A binder that docks along the edge of a β-sheet has two chemical problems to solve. It must offer hydrogen-bond partners to an exposed backbone, and it must cover the oily side chains nearby without stranding charged groups away from water. The target here, an AAA family ATPase from Bifidobacterium breve (possibly a single domain of it), poses both.

Target sequence: MARIDLMNNERARSFFDGDLDVSRILRNISLETGVPITTDTLVLLDEIQECPRALTALKYFCEDAREYHVIATGSYMGIARHAGRTRSAKSVR

Starting minibinder, 67 residues: PPPPPKTMIILHGKFNKKVREQAVEVLREKLPNYTVETKGDKIIIRNDDETVIIDLDDPGLQEIVLN

The two are predicted to dock like this:
Amino acid sequence: MARIDLMNNERARSFFDGDLDVSRILRNISLETGVPITTDTLVLLDEIQECPRALTALKYFCEDAREYHVIATGSYMGIARHAGRTRSAKSVR
Amino acid sequence: PPPPPKTMIILHGKFNKKVREQAVEVLREKLPNYTVETKGDKIIIRNDDETVIIDLDDPGLQEIVLN
């Protein structure tokens, strides 16, 4: 598992500046964590609310990195896409 | 009363068998008040009030917000 805490790692937040090249981002994550990123590696981006461009990058991963496994977690901070729009089982309560 | 904190989880890509157990462990770590279990290609996240199902065979991006 390659885990990055985006709250406490400003260098990792900078990986998502500029163009969102999937190969470059994954290589930087591998170098930062010391974990090879393969199609058998879980990548965990923690505190994703600290890096909104990382959310944008995940959308590009759908086109270029479908074979990779990424989980992003964080506190819900009113990200507009998620404010009542996620509509999981709880959204109508 | 203050609103309870909410947890956002975003999953990208198909999760093959080698990483599915790690994904479940992460979900259990982040959602200690939920039961997290797998059935086939799906993760079932539930408590007394709600149930959310994640499709591990979905190559796209899945976003959930839980209390």
């Amino acid at each position: 598992m390659a885990r990055i805490d985006l709250m406490n790692n400003e260098r990792a937040r900078s990986f998502f500046d500029g163009d969102l090249d999937v190969s470059r981002i994954l290589r930087n994550i591998s170098l930062e964590t010391g974990v090879p990123i393969t199609t058998d590696t879980l990548v965990l981006l923690d505190e994703i609310q600290e890096c909104p461009r990382a959310l944008t990058a995940l959308k590009y991963f759908c086109e270029d990195a479908r074979e990779y496994h990424v989980i992003a977690t964080g506190s819900y901070m009113g990200i507009a896409r998620h404010a009542g729009r996620t509509r999981s089982a709880k959204s109508v309560r | 009363p203050p609103p309870p904190p909410k947890t956002m989880i975003i999953l990208h890509g198909k999760f093959n068998k080698k990483v599915r157990e790690q994904a479940v462990e992460v979900l259990r770590e982040k959602l200690p008040n939920y039961t997290v279990e797998t059935k086939g290609d799906k993760i079932i996240i539930r408590n007394d009030d709600e149930t959310v199902i994640i499709d591990l065979d979905d190559p796209g991006l899945q976003e959930i917000v839980l209390n």

All structures and binding outcomes here are predicted, not measured.

The binder's first strand pairs with the backbone of target V70, A72, G74 and Y76. Its first helix lies across target L42, L44 and I71, with salt bridges to target R3, D40 and D46. Each variant is made from the working design, the best so far, and compared with it. Residues belong to the binder unless marked as the target's.

The first variant is Q22→L + E50→A. Q22, in the helix, rests against target L42, while E50, in the fourth strand, grazes target A89 and K90. The predicted interface is about as stable as before, so neither substitution is kept. L22 covers the same target leucine and A50 has no lasting partner, suggesting that glutamine already supplies adequate packing.

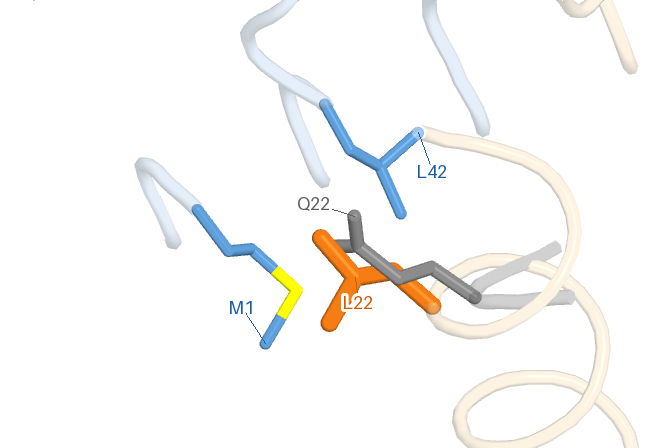
Q22→L beside target M1 and L42, with the old side chain in gray, the new one in orange and target residues in blue. In every panel, a dashed line is a polar contact in that particular model; the text follows the consensus of the predictions, so the two can differ.

Next comes L11→M + F15→L + V65→I. L11, in the first strand, touches target I71; F15, in the following loop, spans target L42, H69 and I71; V65, in the fifth strand, meets target Y76. Predicted binding is flat. M11 and I65 retain their partners, while the smaller L15 reaches only target H69, at no evident net cost in this combination.

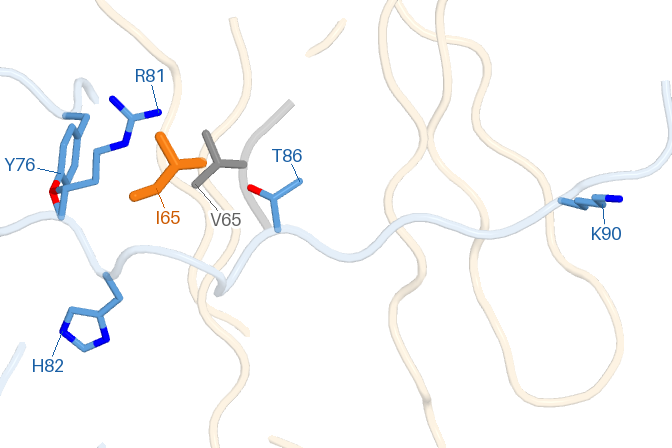
V65→I with target Y76 and nearby R81, H82, T86 and K90.

H12→F + V65→H alters the contact with target Y76 along with a first-strand histidine, which sits among target F61, C62 and V70 and hydrogen-bonds to the backbone of target A65. The computed result is parity with the working design. F12 adds target L58 but gives up that bond, and H65 turns to target R85. Gains and losses may cancel.

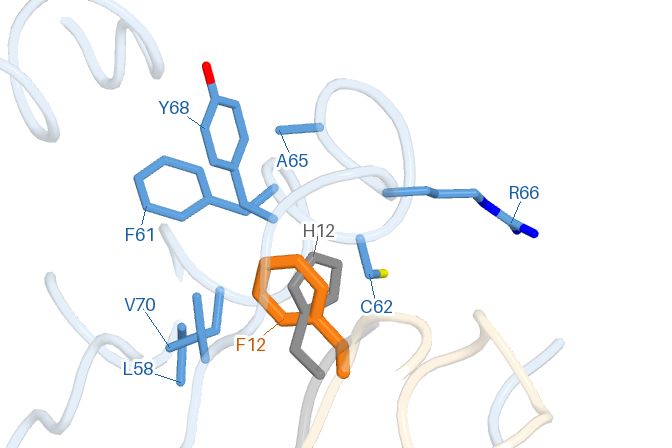
H12→F among target L58, F61, C62, A65 and V70.

In K6→Q + K30→Q + L61→I, the original K6 pairs with target Y76, K30 bridges from the helix to target D46 and touches target T73, and fifth-strand L61 meets target L58. The modelled interface is plausibly as stable as before. Q6 preserves the backbone bond, which needs no particular side chain. Q30 loses the salt bridge, and I61 adds target C62.

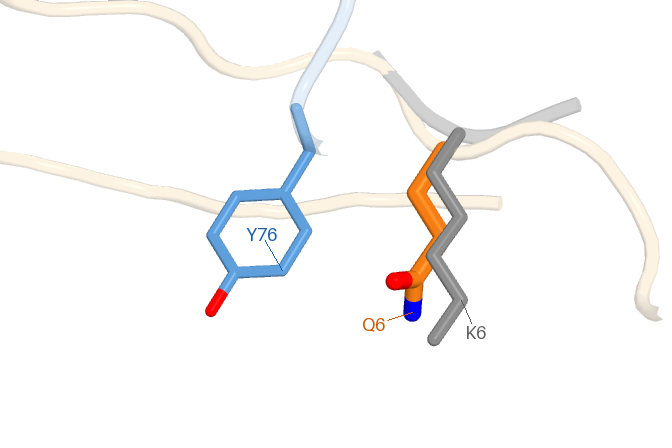
K6→Q next to target Y76.

L61→I alone changes just that neighbor of target L58. The call is no change in predicted binding. Isoleucine now lies against target K59 and C62, apparently trading one patch for a comparable one. The starting sequence remains the working design.

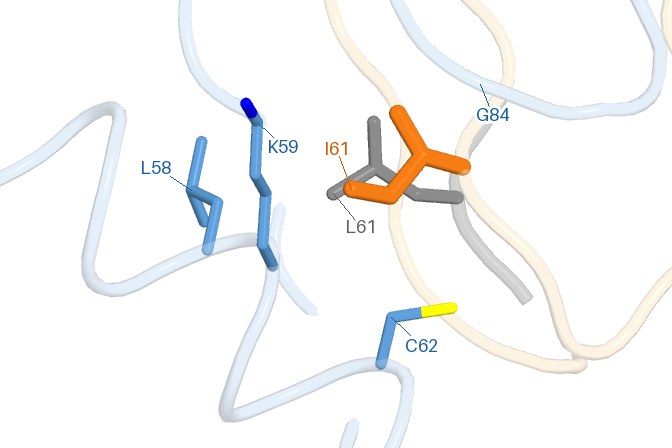
L61→I with target L58, K59 and C62.

H12→K + E63→I + L66→F replaces the histidine beside target F61, C62 and V70 and two fifth-strand residues: E63 skims target T86, and L66 has no regular partner. The prediction is a gain over the working design, and all three are carried forward.

K12 keeps the packing and hydrogen-bonds to the backbone of target A65, R66 and Y68. Lysine plausibly suits this spot because its hydrocarbon stem ends in an amine that can reach carbonyls. I63 and F66 make no persistent contact, but P5 now meets target M77 and I64 meets target A89. The credit cannot be assigned to any one substitution.

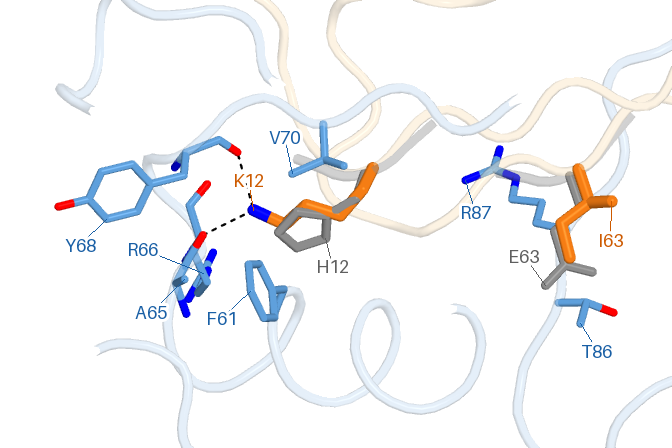
H12→K and E63→I with target F61, A65, R66, Y68, V70 and T86.

K12→F + V19→L + V26→I changes that lysine and two helix valines, V19 against target D40, T41, L42 and H69, and V26 against target M1 and L44. The predicted interface is less stable, and the variant is dropped. I26 adds target L42 and I71, but L19 loses target T41, F12 cannot make lysine's side-chain hydrogen bonds, and N16 loses its bonds to target T39 and H69. The polar losses may outweigh the added packing.

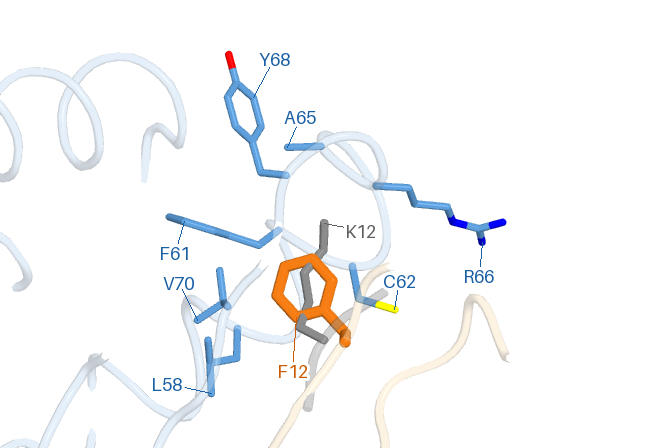
K12→F near target F61, C62, A65, R66, Y68 and V70.

Q62→R + V65→I works on the fifth strand, where Q62 has no settled target contact and V65 leans on target Y76. Predicted binding is up, and both join the working design. I65 stays on the tyrosine, R62 brushes target V92, and I9 picks up target T73. Isoleucine may cover the ring better, although it brought no net gain in its earlier combination.

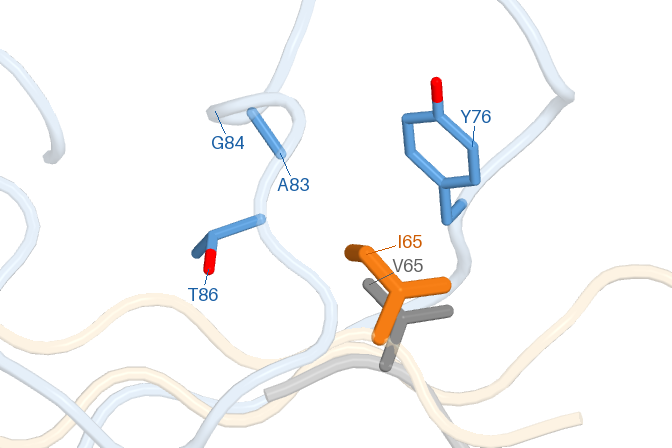
V65→I beside target Y76, A83, G84 and T86.

L27→I reshapes a helix residue with no sustained target contact. The computed result is a gain, and I27 is kept. It too stays off the target. Elsewhere, D48 and T51 form backbone hydrogen bonds to target R85 and T51 meets target T86, while I9 and L11 lose contacts. The effect is presumably indirect, perhaps through the binder's internal packing.

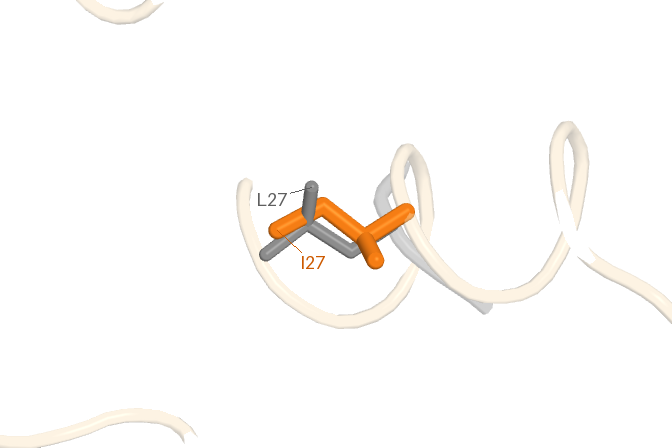
L27→I, with no target residue near enough to be drawn.

K12→V + A23→V replaces the lysine, which touches target F61, C62 and V70 and bonds to target A65 and Y68, and a helix alanine that hardly reaches target L42 and I71. The modelled interface is plausibly more stable, so both are adopted.

V12 surrenders the side-chain hydrogen bonds but keeps the strand pairing and adds target L58 to its packing. V23 settles on target L42, and I9, I10 and Q22 gain contacts too. Valine favors strands and offers more oily surface than alanine, so a closer fit at either position could be responsible.

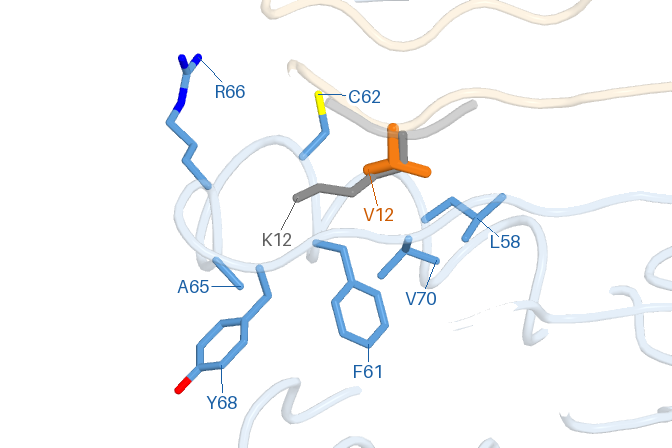
K12→V among target L58, F61, C62 and V70.

E50→K reverses a fourth-strand charge that currently has no stable partner. Expected binding is flat. The binder shifts its placement and K6 gains packing against target Y76, but K50 remains unengaged, which may be why its charge matters little.

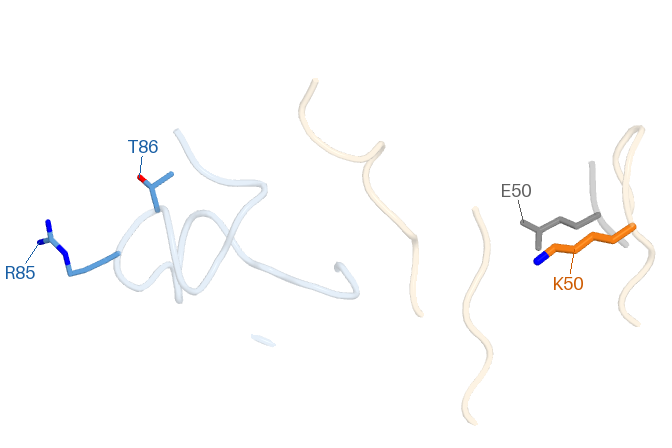
E50→K near target R85 and T86.

K30→Q neutralizes a lysine that pairs with target D46 and touches target T73, but also lies near the positive target R3. The prediction is parity. Q30 keeps only the threonine contact, so relief from repulsion may offset the lost salt bridge.

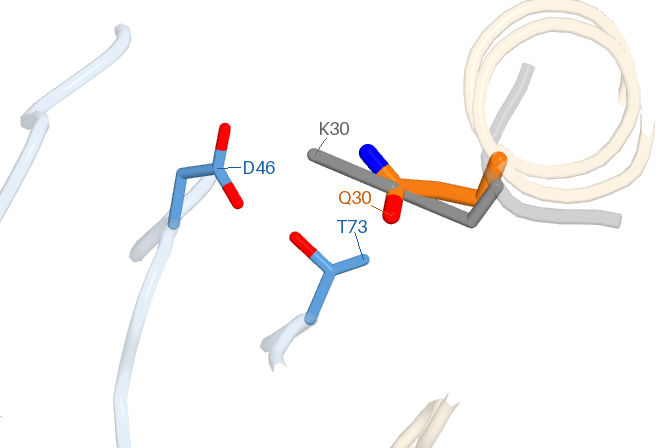
K30→Q with target D46 and T73.

K6→Q + N16→V + D49→S involves the strand partner of target Y76 and two loop residues. N16 hydrogen-bonds to target T39, D40 and H69, while D49 has no consistent contact. The computed interface is about as stable as before. Q6 holds the backbone pairing, S49 stays free, and V16 rests on target H69 without the hydrogen bonds. Those bonds may be worth little more than bonds to water.

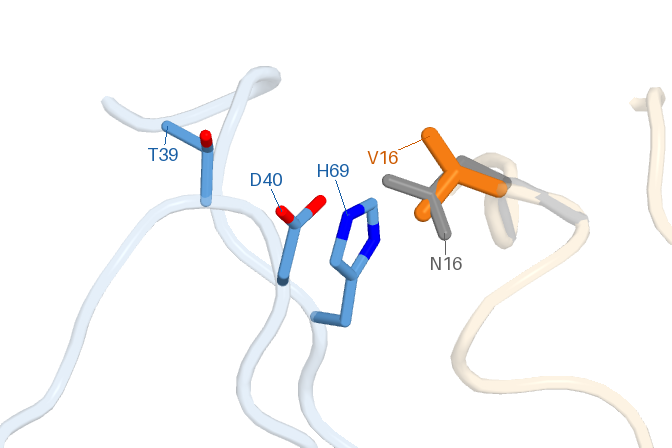
N16→V beside target T39, D40 and H69.

D49→K + P59→D changes the unengaged aspartate and a loop proline that grazes target C62 and R66. Predicted binding is level. K49 finds no partner, while D59 forms salt bridges with target R66 and R93. Such pairs may do little more than repay the cost of shedding water.

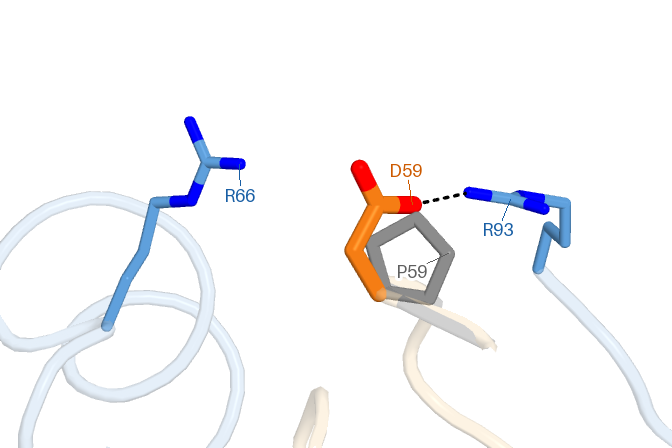
P59→D with target R66 and R93.

D49→S, taken alone, removes a loop charge that has no firm hold on the target. The modelled result is a tie with the working design. Serine is equally unattached, consistent with a side chain facing solvent.

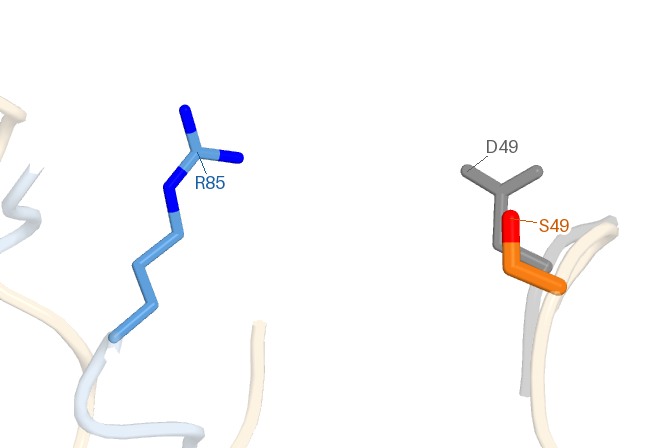
D49→S near target R85.

K6→I + V12→M + N67→Q alters the backbone partner of target Y76, the valine among target L58, F61, C62 and V70, and the free terminal residue. The predicted interface is less stable, and the variant is set aside. I6 adds packing on the tyrosine and Q67 skims target S88, but M12 loses target L58. A flexible methionine may fit less snugly than valine, though its effect is not isolated.

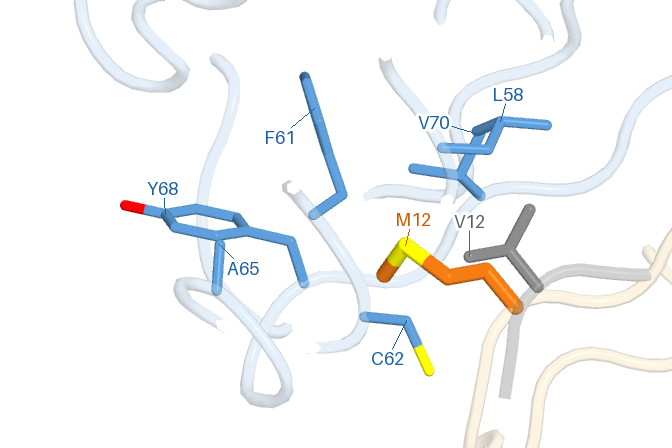
V12→M among target L58, F61, C62 and V70.

D49→K by itself flips the charge of the partnerless loop aspartate. Computed binding is flat. K49 makes no lasting contact, and a new backbone bond between I63 and target V92 brings no evident benefit. Charge here seems unimportant.

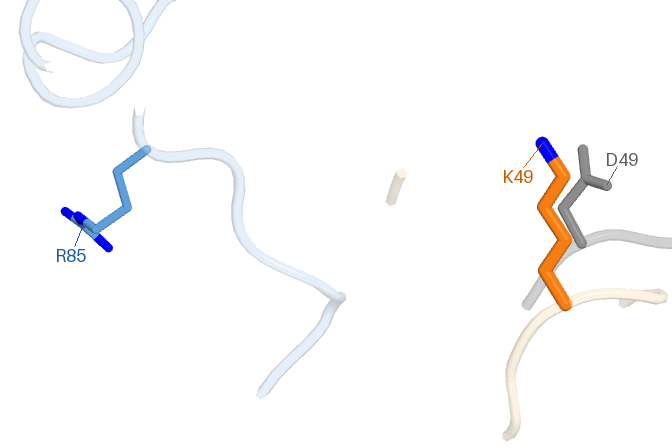
D49→K near target R85.

K18→L replaces a helix lysine that both lies against target D40 and forms a salt bridge with it. The predicted result is parity. L18 keeps the contact without the charge pairing, and V19 loses target T41, suggesting that this bridge contributes little.

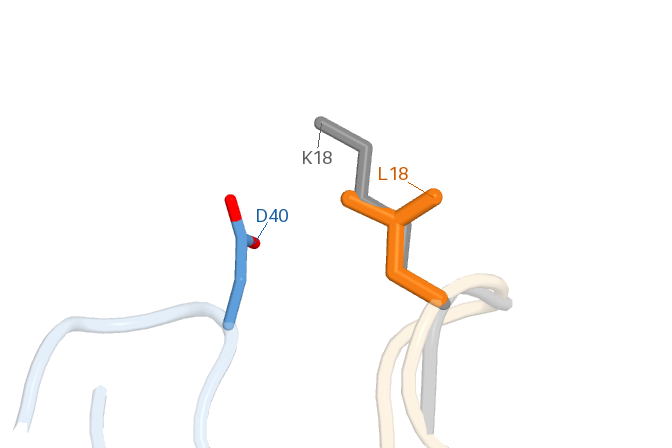
K18→L beside target D40.

I10→L + G13→I + I64→Y changes I10, on target L58 and A72; the loop residue G13, just in reach of target C62; and I64, on target A89. The modelled interface is far less stable, and the working design stands. L10 keeps its partners, I13 meets target C62 and R66, and Y64 moves to target S91. These contacts do not explain so large a loss. The loop may need glycine's backbone freedom, but any of the three could be responsible.

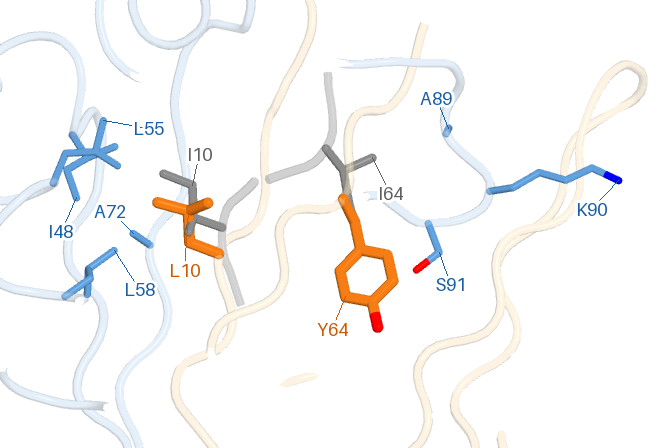
I10→L and I64→Y with target I48, L55, L58, A72, A89 and S91.

The best design overall is the one reached with K12→V + A23→V, and it is predicted to bind far better than the start, with a confidently modelled interface. Relative to the starting sequence, it carries H12→V + A23→V + L27→I + Q62→R + E63→I + V65→I + L66→F.

Final sequence: PPPPPKTMIILVGKFNKKVREQVVEVIREKLPNYTVETKGDKIIIRNDDETVIIDLDDPGLRIIIFN

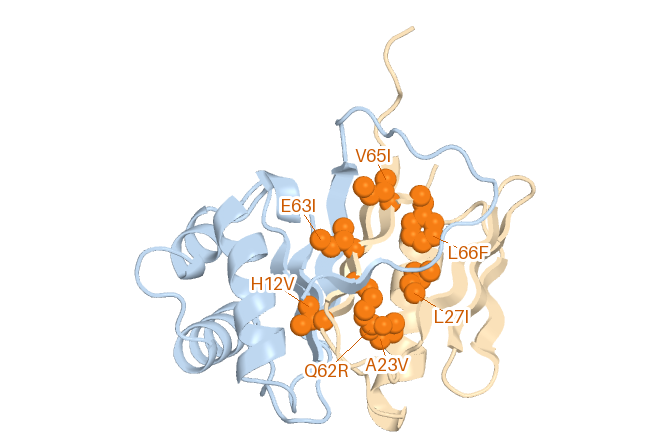
The final complex, with the target in pale blue, the binder in pale orange and side chains that differ from the start as orange spheres.

For this target, the predictions favor a paired strand flanked by compact hydrophobic side chains. Binder positions 6, 8, 10 and 12 supply the backbone bonds to target Y76, G74, A72 and V70. Isoleucine at 10 and valine at 12 cover the patch around target L58, although lysine at 12 also features in an improved design. F15, V19, V23 and V26 cover the surface around target L42 and I71, and isoleucines at 64 and 65 meet target A89 and Y76. Away from the interface, isoleucine at 27 is the only substitution with a predicted benefit on its own.

Charge appears more negotiable: removing the salt bridge at 18 or 30, or reversing the charge at 49 or 50, leaves predicted binding unchanged. The combinations to avoid are phenylalanine at 12 with larger residues at 19 and 26, methionine at 12 with K6→I + N67→Q, and above all a bulky replacement for G13 alongside I10→L + I64→Y.